# Swapping residues in a minibinder for an acyl-CoA thioesterase

The target is an acyl-CoA thioesterase from Alphaproteobacteria: MMLLRVKLHIKNERCPRMTAMISFRSVVDPADCDFLGHMNVSRYFAACSDGVFAIQSEMGLTARDMRSGRRLSFAVVHAESDFRSELSAGDAIRLETSIIEMGVKSITFRHRLVRSEDDATAFETVFKCVMLSLETRRAADIPDEVRQRASAWQEDAT

The starting binder is: NFSGLTEEEIVKLAIELTFELLDILEELKEQGDSFEPDFDDPEEFSETLLAIYIHSLKIIQYLNQ

Backbone model:
Amino acid sequence: MMLLRVKLHIKNERCPRMTAMISFRSVVDPADCDFLGHMNVSRYFAACSDGVFAIQSEMGLTARDMRSGRRLSFAVVHAESDFRSELSAGDAIRLETSIIEMGVKSITFRHRLVRSEDDATAFETVFKCVMLSLETRRAADIPDEVRQRASAWQEDAT
Amino acid sequence: NFSGLTEEEIVKLAIELTFELLDILEELKEQGDSFEPDFDDPEEFSETLLAIYIHSLKIIQYLNQ
Repeated sequence: MMLLRVKLHIKNERCPRMTAMISFRSVVDPADCDFLGHMNVSRYFAACSDGVFAIQSEMGLTARDMRSGRRLSFAVVHAESDFRSELSAGDAIRLETSIIEMGVKSITFRHRLVRSEDDATAFETVFKCVMLSLETRRAADIPDEVRQRASAWQEDAT
Repeated sequence: NFSGLTEEEIVKLAIELTFELLDILEELKEQGDSFEPDFDDPEEFSETLLAIYIHSLKIIQYLNQ
């Protein structure tokens, strides 16, 4: 005897991507590929670096602020990656950036490079980043207002 | 090799490398050239070093806009 399903108001489920910023959308450029048409590994890291600057700007640390304001920027100090599939010239992609850990001077970002056709994660990396003062040339505390804005992108604890 | 170093010491070394690369990249920019590490030699590069290099280059590019 089959149980009758109770009709519930079906809400659009908020998935983990709701905590991630879509830092950009693009199409894989043939100029970024090897002779087989596969995206070069250095271009995966270039995309993720752009993701750091995109989310940094949303936190209030814009390129102008870096040049002439507070003179703060994140520096990458560790990267750990998972290459799941190749990306080919002409593939539509997006980068999803979220925060998995936040310390006094550091943020650990997760970047996922996703093929839009099938929503497959082709590449994932974890960037451990440290706040850098371009004036003192040393690590600096993340400003409180930057930390407050960053919390919008922090993944839920499992 | 980071054998025997604490996590804090490793982070400090990564920051020092970042500033050394920023200085080198700024100097090369004046000459219209770029520093290109040998990405074909995996013993010389890890993904961490590649990420540091690429991100440092972009910092320089943004500082000069």

All structures and binding effects here are computed estimates, which experiments would have to confirm.

What does Ile52→Ser do? Ile52, in the binder's second helix, only grazes target Val76. The swap is predicted to stabilize the complex greatly. Ser52 hydrogen-bonds to the Val76 backbone, and the binder shifts: its first helix trades old contacts for new ones, with Leu17, Glu20 and Leu21 meeting target Leu132, Arg137 and Ala75, respectively. A small hydroxyl probably suits this strand's backbone better than a bulky hydrocarbon. This variant becomes the parent, the design on which further swaps are made.

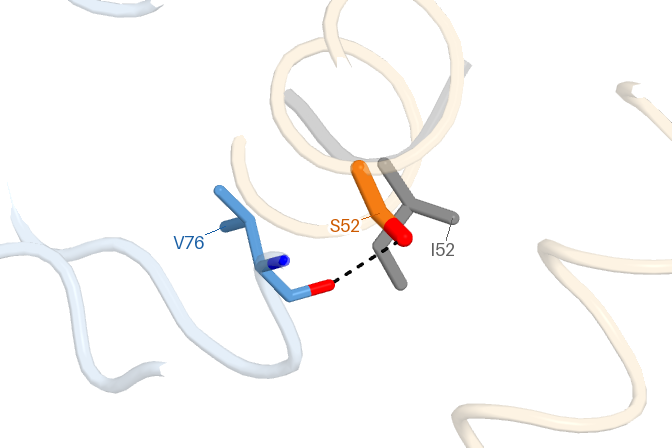
Ile52→Ser beside target Val76, with the old side chain gray, the new one orange and the target blue. These views use one predicted model apiece and draw its polar contacts as dashes; the text counts only contacts that most of the models share.

How about Ser34→Asp, in the loop between the binder's helices? The serine lightly brushes target Lys128. Predicted affinity is about the same, so the parent stays. Asp34 hydrogen-bonds to the backbone of target Val104 and Lys105, but binder Asp33 loses its bond to target Ser106, perhaps cancelling the gain.

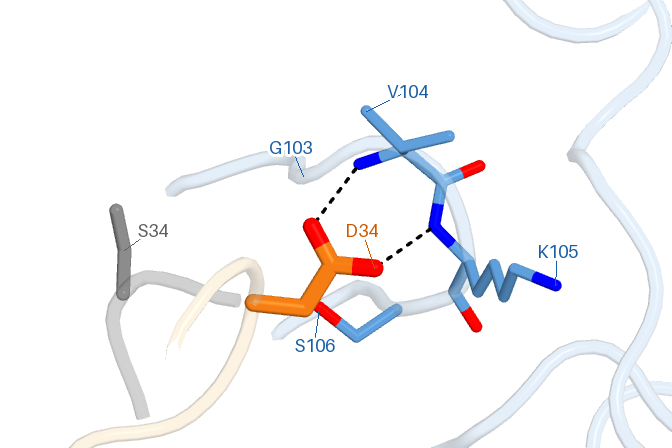
Ser34→Asp near target Gly103, Val104, Lys105 and Ser106, with the old binder overlaid on the new pose.

What comes of Pro37→Val + Thr48→Ser + Tyr62→Ile? Loop residue Pro37 scarcely reaches target His78. In the second helix, Thr48 touches His78 and bonds to the target's Ala79 backbone, while Tyr62 rests on target Phe53 and Met66. Predicted affinity is higher, and all three swaps are kept. Val37 settles against His78, Ser48 preserves threonine's contacts, and Ile62 adds target Ala63 and a backbone bond to Arg67. The branched hydrocarbons may fit more closely, though no swap can be credited alone.

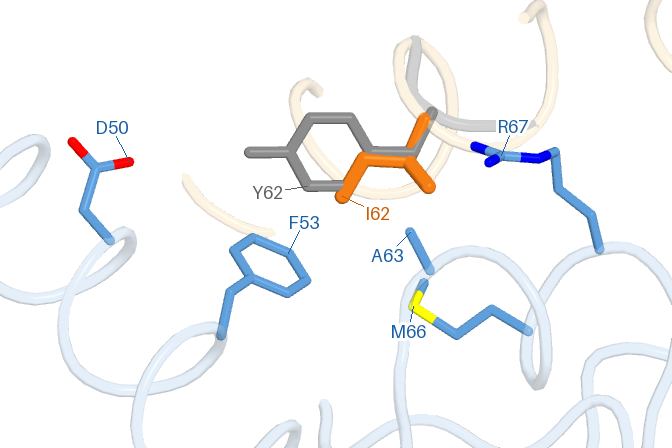
Tyr62→Ile among target Phe53, Ala63, Met66 and Arg67.

Where does Phe35→Ile + Asp38→Asn + Glu44→Ile lead? In the loop, Phe35 spreads over target Val77, Ser106 and Lys128 through Val130, and Asp38 skims target His78. Glu44, in the second helix, hydrogen-bonds to His78 but lies near the target's negative Glu80. The trio is predicted to stabilize the complex and joins the parent. Ile35 keeps only Ser106 and Lys128, Asn38 makes a backbone hydrogen bond to His78, and Ile44 lies against His78 and Glu80. Relief of charge repulsion is one plausible contributor.

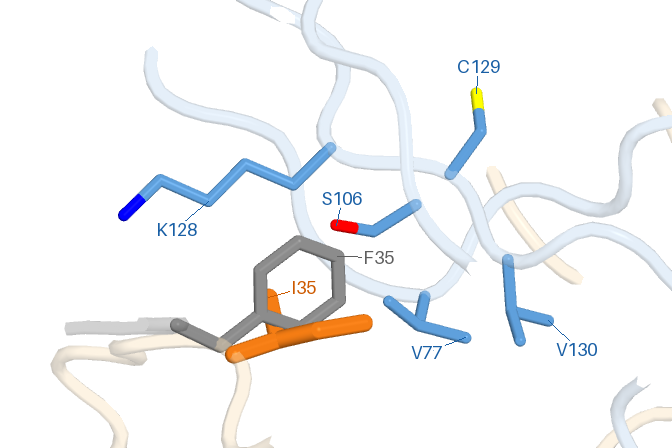
Phe35→Ile with target Val77, Ser106, Lys128, Cys129 and Val130.

Does Asn1→Lys matter? The binder's first residue has no lasting contact with the target. Predicted affinity hardly moves, and the swap is dropped. Lysine finds no steady partner either, so its charge probably has little to act on.

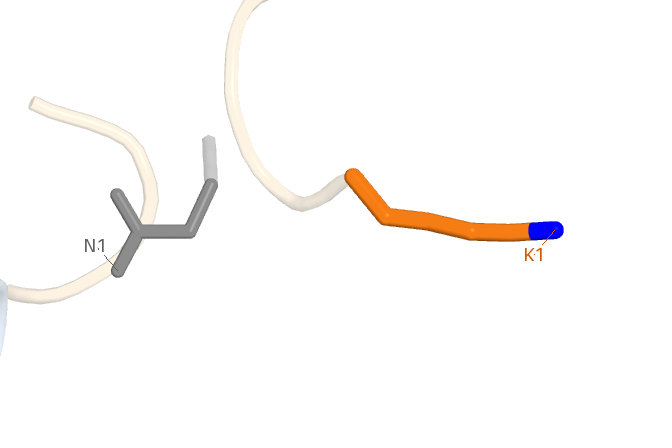
Asn1→Lys, with the old binder overlaid on the new pose and no target residue near enough to draw.

And Asp33→Lys? This loop aspartate makes only glancing contact with target Lys105. The swap is predicted to destabilize the complex severely, so Asp33 stays. Lys33 has no steady partner, and the binder shifts, losing the target contacts its Leu17, Glu20 and Leu21 gained earlier. Reversing the charge near a target lysine may turn attraction into repulsion, although the local contacts alone don't explain so large an effect.

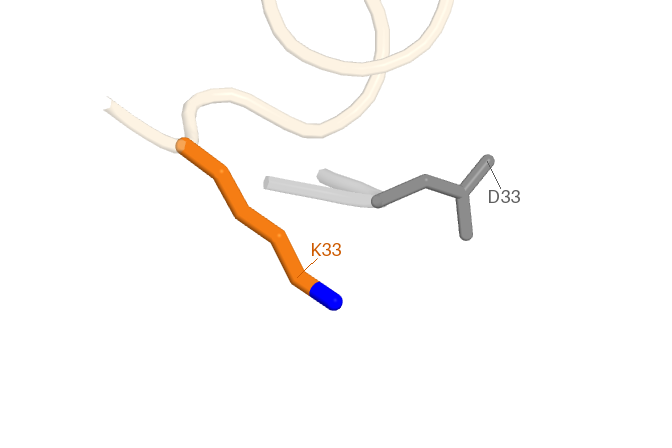
Asp33→Lys, with the old binder overlaid on the new pose and no target residue within drawing range.

What happens with Glu36→Trp + His55→Val + Lys58→Asn? Loop residue Glu36 makes a backbone bond to target Lys128. In the second helix, His55 nestles among target Val52, Phe53, Ala75 and Val76, hydrogen-bonding to Ser49 and the Phe74 backbone, while Lys58 forms a salt bridge with target Asp50. Predicted affinity is lower, and the parent stands. Trp36 keeps the backbone bond, but Val55 loses both hydrogen bonds, and Asn58 bonds to Ser49 while giving up the salt bridge. Those polar losses are a likely cause.

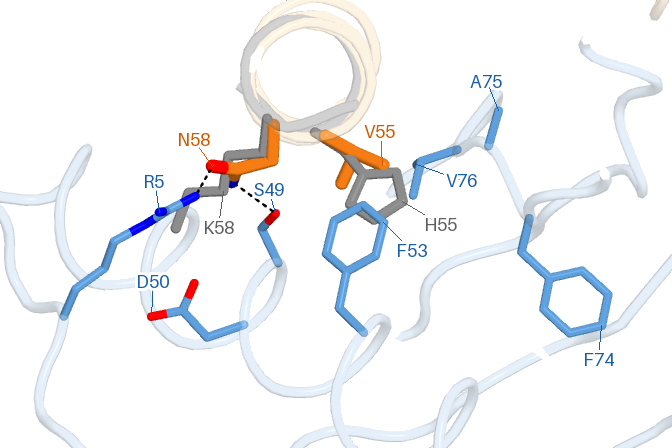
His55→Val + Lys58→Asn around target Ser49, Asp50, Phe53 and Phe74.

How does Glu47→Val + Ser48→Tyr + Gln65→Tyr fare? In the second helix, Glu47 hydrogen-bonds to the side chain and backbone of target Ser81, and Ser48 to the backbone of target Ala79. The terminal Gln65 leans on target Arg67. This variant has much lower predicted affinity and is discarded. Val47 still touches target Phe45 and Tyr48 meets target Val77 and His78, but those hydrogen bonds vanish, and Tyr65 hardly reaches Arg67. Losing the polar attachments to this strand probably hurts.

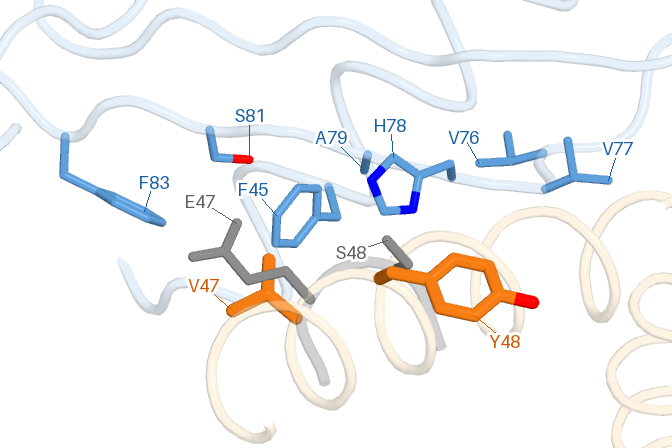
Glu47→Val + Ser48→Tyr beside target Phe45, Val77, His78, Ala79 and Ser81.

What does Glu27→Asp change? Glu27, in the first helix, forms a salt bridge with target Arg138. Predicted affinity is essentially unchanged, and the parent is retained. The shorter aspartate makes no steady target contact, suggesting that this bridge contributes little, as is common when water competes for the charges.

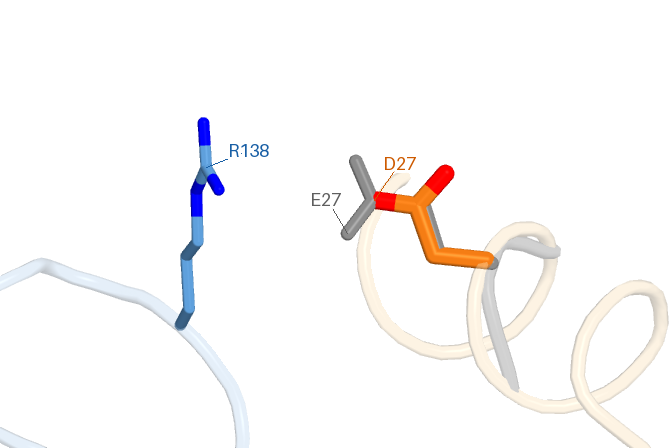
Glu27→Asp beside target Arg138.

What about Ile44→Gln + Ala51→Met + Ile62→Tyr, all in the second helix? Ile44 touches target His78 and Glu80, Ala51 faces target Phe45 and Phe127, and Ile62 covers target Phe53, Ala63 and Met66. The combination is predicted to destabilize the complex and is not kept. Gln44 bonds to the target's Ala79 backbone and Met51 additionally reaches target Ser49, Val76 and Ala79, but Tyr62 loses Ala63. Binder Ile54 and Lys58 also shed contacts, so the added bulk may disturb how the helix sits.

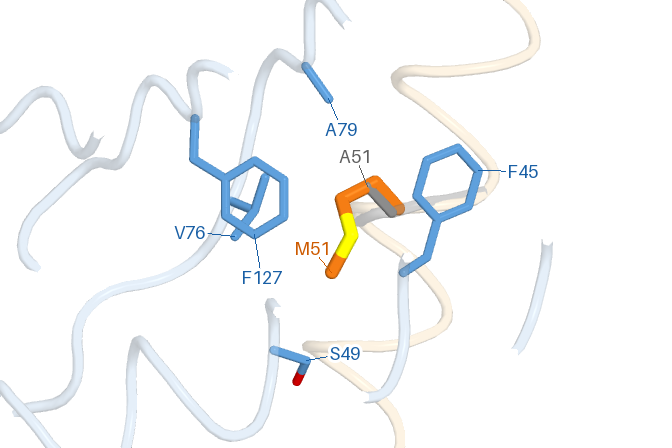
Ala51→Met among target Phe45, Ser49, Val76, Ala79 and Phe127.

What follows from Leu25→Val + Ile35→Asn + Ser52→Leu? Leu25, in the first helix, touches target Val77, Ile35 rests on target Ser106 and Lys128, and Ser52 bonds to the target's Val76 backbone. Predicted affinity is lower, leaving the parent in place. Val25 and Asn35 keep the same neighbors, while Leu52 touches Val76 and Val77 without the hydrogen bond. That fits the earlier preference for serine over isoleucine, though the other swaps may contribute.

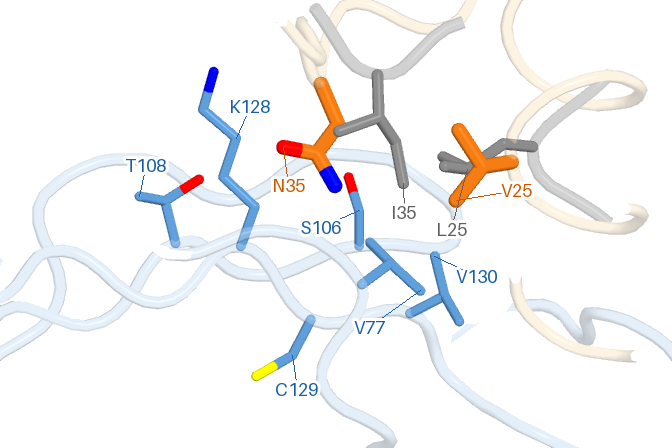
Ile35→Asn + Leu25→Val near target Val77, Ser106 and Lys128.

How does the complex respond to Asn1→Asp + Ile24→Tyr + Ile62→Tyr? Asn1 has no steady partner, first-helix Ile24 lies against target Arg138, and Ile62 sits on target Phe53, Ala63 and Met66. Strong destabilization is predicted, so none is adopted. Neither Asp1 nor Tyr24 holds a target contact, and Tyr62 again misses Ala63. The binder shifts, breaking contacts at its Leu17, Glu20 and Leu21, possibly because the ring at position 24 fits the parent's pose poorly.

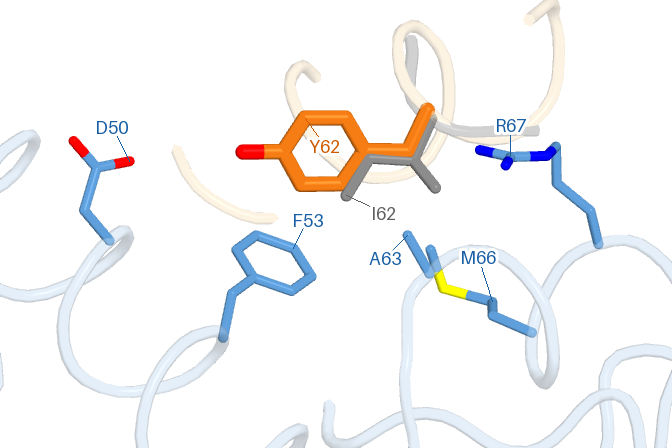
Ile62→Tyr with target Phe53, Ala63, Met66 and Arg67.

What is the effect of Leu17→Tyr + Asp33→Tyr + Ile59→Arg? Leu17 contacts target Leu132, Asp33 grazes target Lys105, and second-helix Ile59 presses on target Phe53 and Ala75. Predicted affinity is far lower, and the parent carries on. Arg59 hydrogen-bonds to target Ser73 and the Phe74 backbone, but Tyr17 leaves Leu132, Tyr33 finds no steady partner, and the pose shifts. The new bonds apparently cannot make up for a displaced first helix.

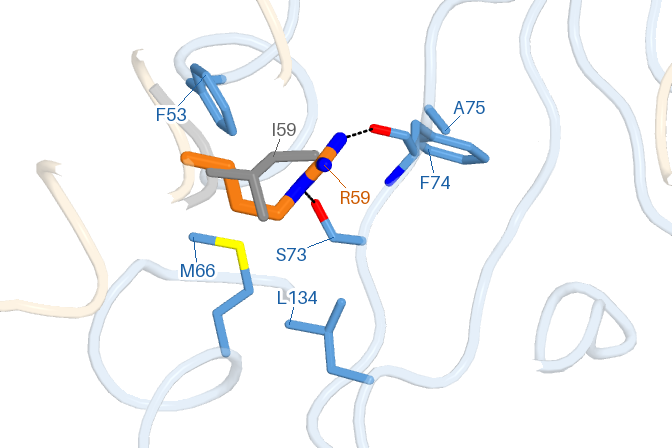
Ile59→Arg among target Phe53, Ser73, Phe74, Ala75 and Leu134.

How does Ile35→Tyr + Ile44→Glu + Gln65→Tyr compare? Ile35 meets target Ser106 and Lys128, Ile44 meets target His78 and Glu80, and Gln65 meets target Arg67. These swaps are predicted to destabilize the complex and are set aside. Tyr35 hydrogen-bonds to Ser106 and Glu44 to His78, while Tyr65 only brushes Arg67. An acid is back beside Glu80, and binder Glu47 loses its bonds to target Ser81, either of which could outweigh the gains.

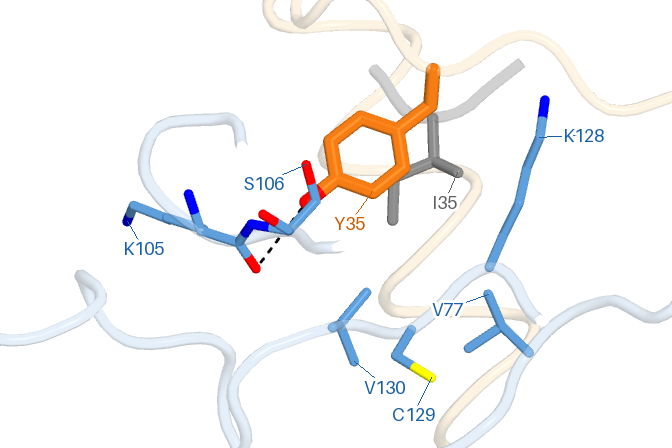
Ile35→Tyr near target Val77, Lys105, Ser106 and Lys128.

What does Leu17→Arg + Glu47→Asp + Lys58→Arg bring? Leu17 rests on target Leu132, Glu47 bonds to target Ser81, and Lys58 pairs with target Asp50. Predicted affinity is much lower, so the parent remains. Arg17 has no steady contact, and the shorter Asp47 keeps the bond to Ser81's side chain but loses the one to its backbone. Arg58 retains the salt bridge while approaching the target's positive Arg43. The pose shifts too, and any of these changes could share the blame.

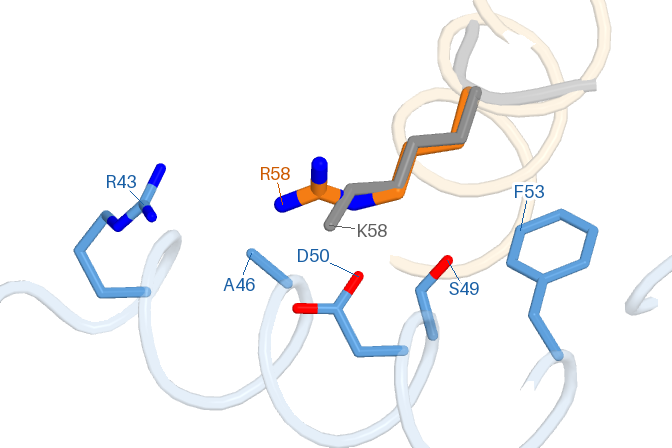
Lys58→Arg beside target Arg43, Ala46, Asp50 and Phe53.

What results from Ile35→Phe + Val37→Pro + Ile62→Tyr, which restores three starting residues? Ile35 touches target Ser106 and Lys128, Val37 touches target His78, and Ile62 touches target Phe53, Ala63 and Met66. The reversal is predicted to destabilize the complex and is not carried forward. Phe35 meets target Val77, His78 and Lys128, but Pro37 scarcely reaches His78, and Tyr62 loses Ala63 and Met66. As a group, the branched side chains seem to fit better.

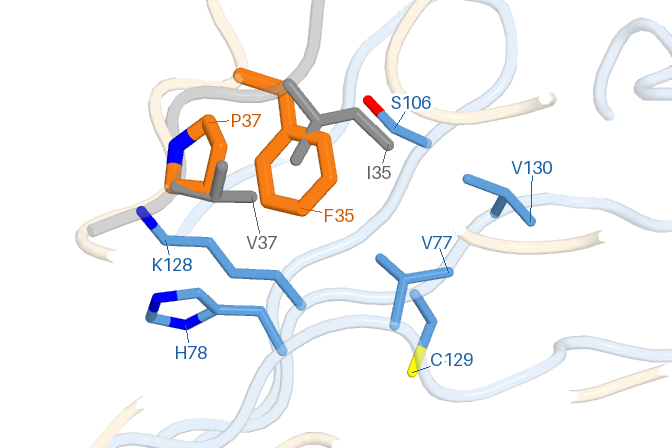
Ile35→Phe + Val37→Pro with target Val77, His78, Ser106 and Lys128.

The best design overall carries Phe35→Ile + Pro37→Val + Asp38→Asn + Glu44→Ile + Thr48→Ser + Ile52→Ser + Tyr62→Ile. Its interface is confidently modelled, and its predicted affinity is far higher than the starting binder's.

Its sequence is: NFSGLTEEEIVKLAIELTFELLDILEELKEQGDSIEVNFDDPEIFSESLLASYIHSLKIIQILNQ

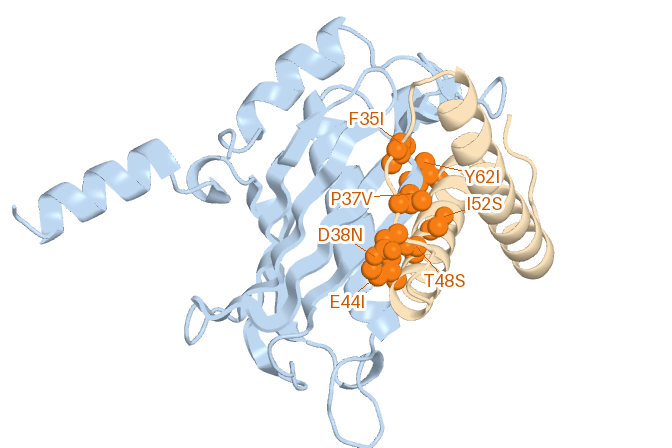
The final complex, with the target pale blue, the binder pale orange and changed side chains as orange spheres.

So what does this target want? The predictions favor a second helix that hydrogen-bonds to the target strand running from Phe74 to Ser81. A small hydroxyl at binder position 52 has the clearest support, while the case for binder Glu47, Ser48 and His55 rests on combined swaps. Such combinations also favor a small Ala51, a Lys58 paired with target Asp50, and isoleucines at 59 and 62 against target Phe53. In the binder's loop they favor branched hydrocarbons at 35 and 37. The preferred pose places binder Leu17 and Leu21 on hydrophobic target residues and binder Glu20 beside target Arg137.

The predictions argue against lysine at binder position 33 and, less directly, against an acid at 44 or bulky replacements at 17, 24, 48 and 51. Extra contacts are not enough by themselves: every variant that shifted away from the pose established with Ser52 has much lower predicted affinity, whatever it gains elsewhere.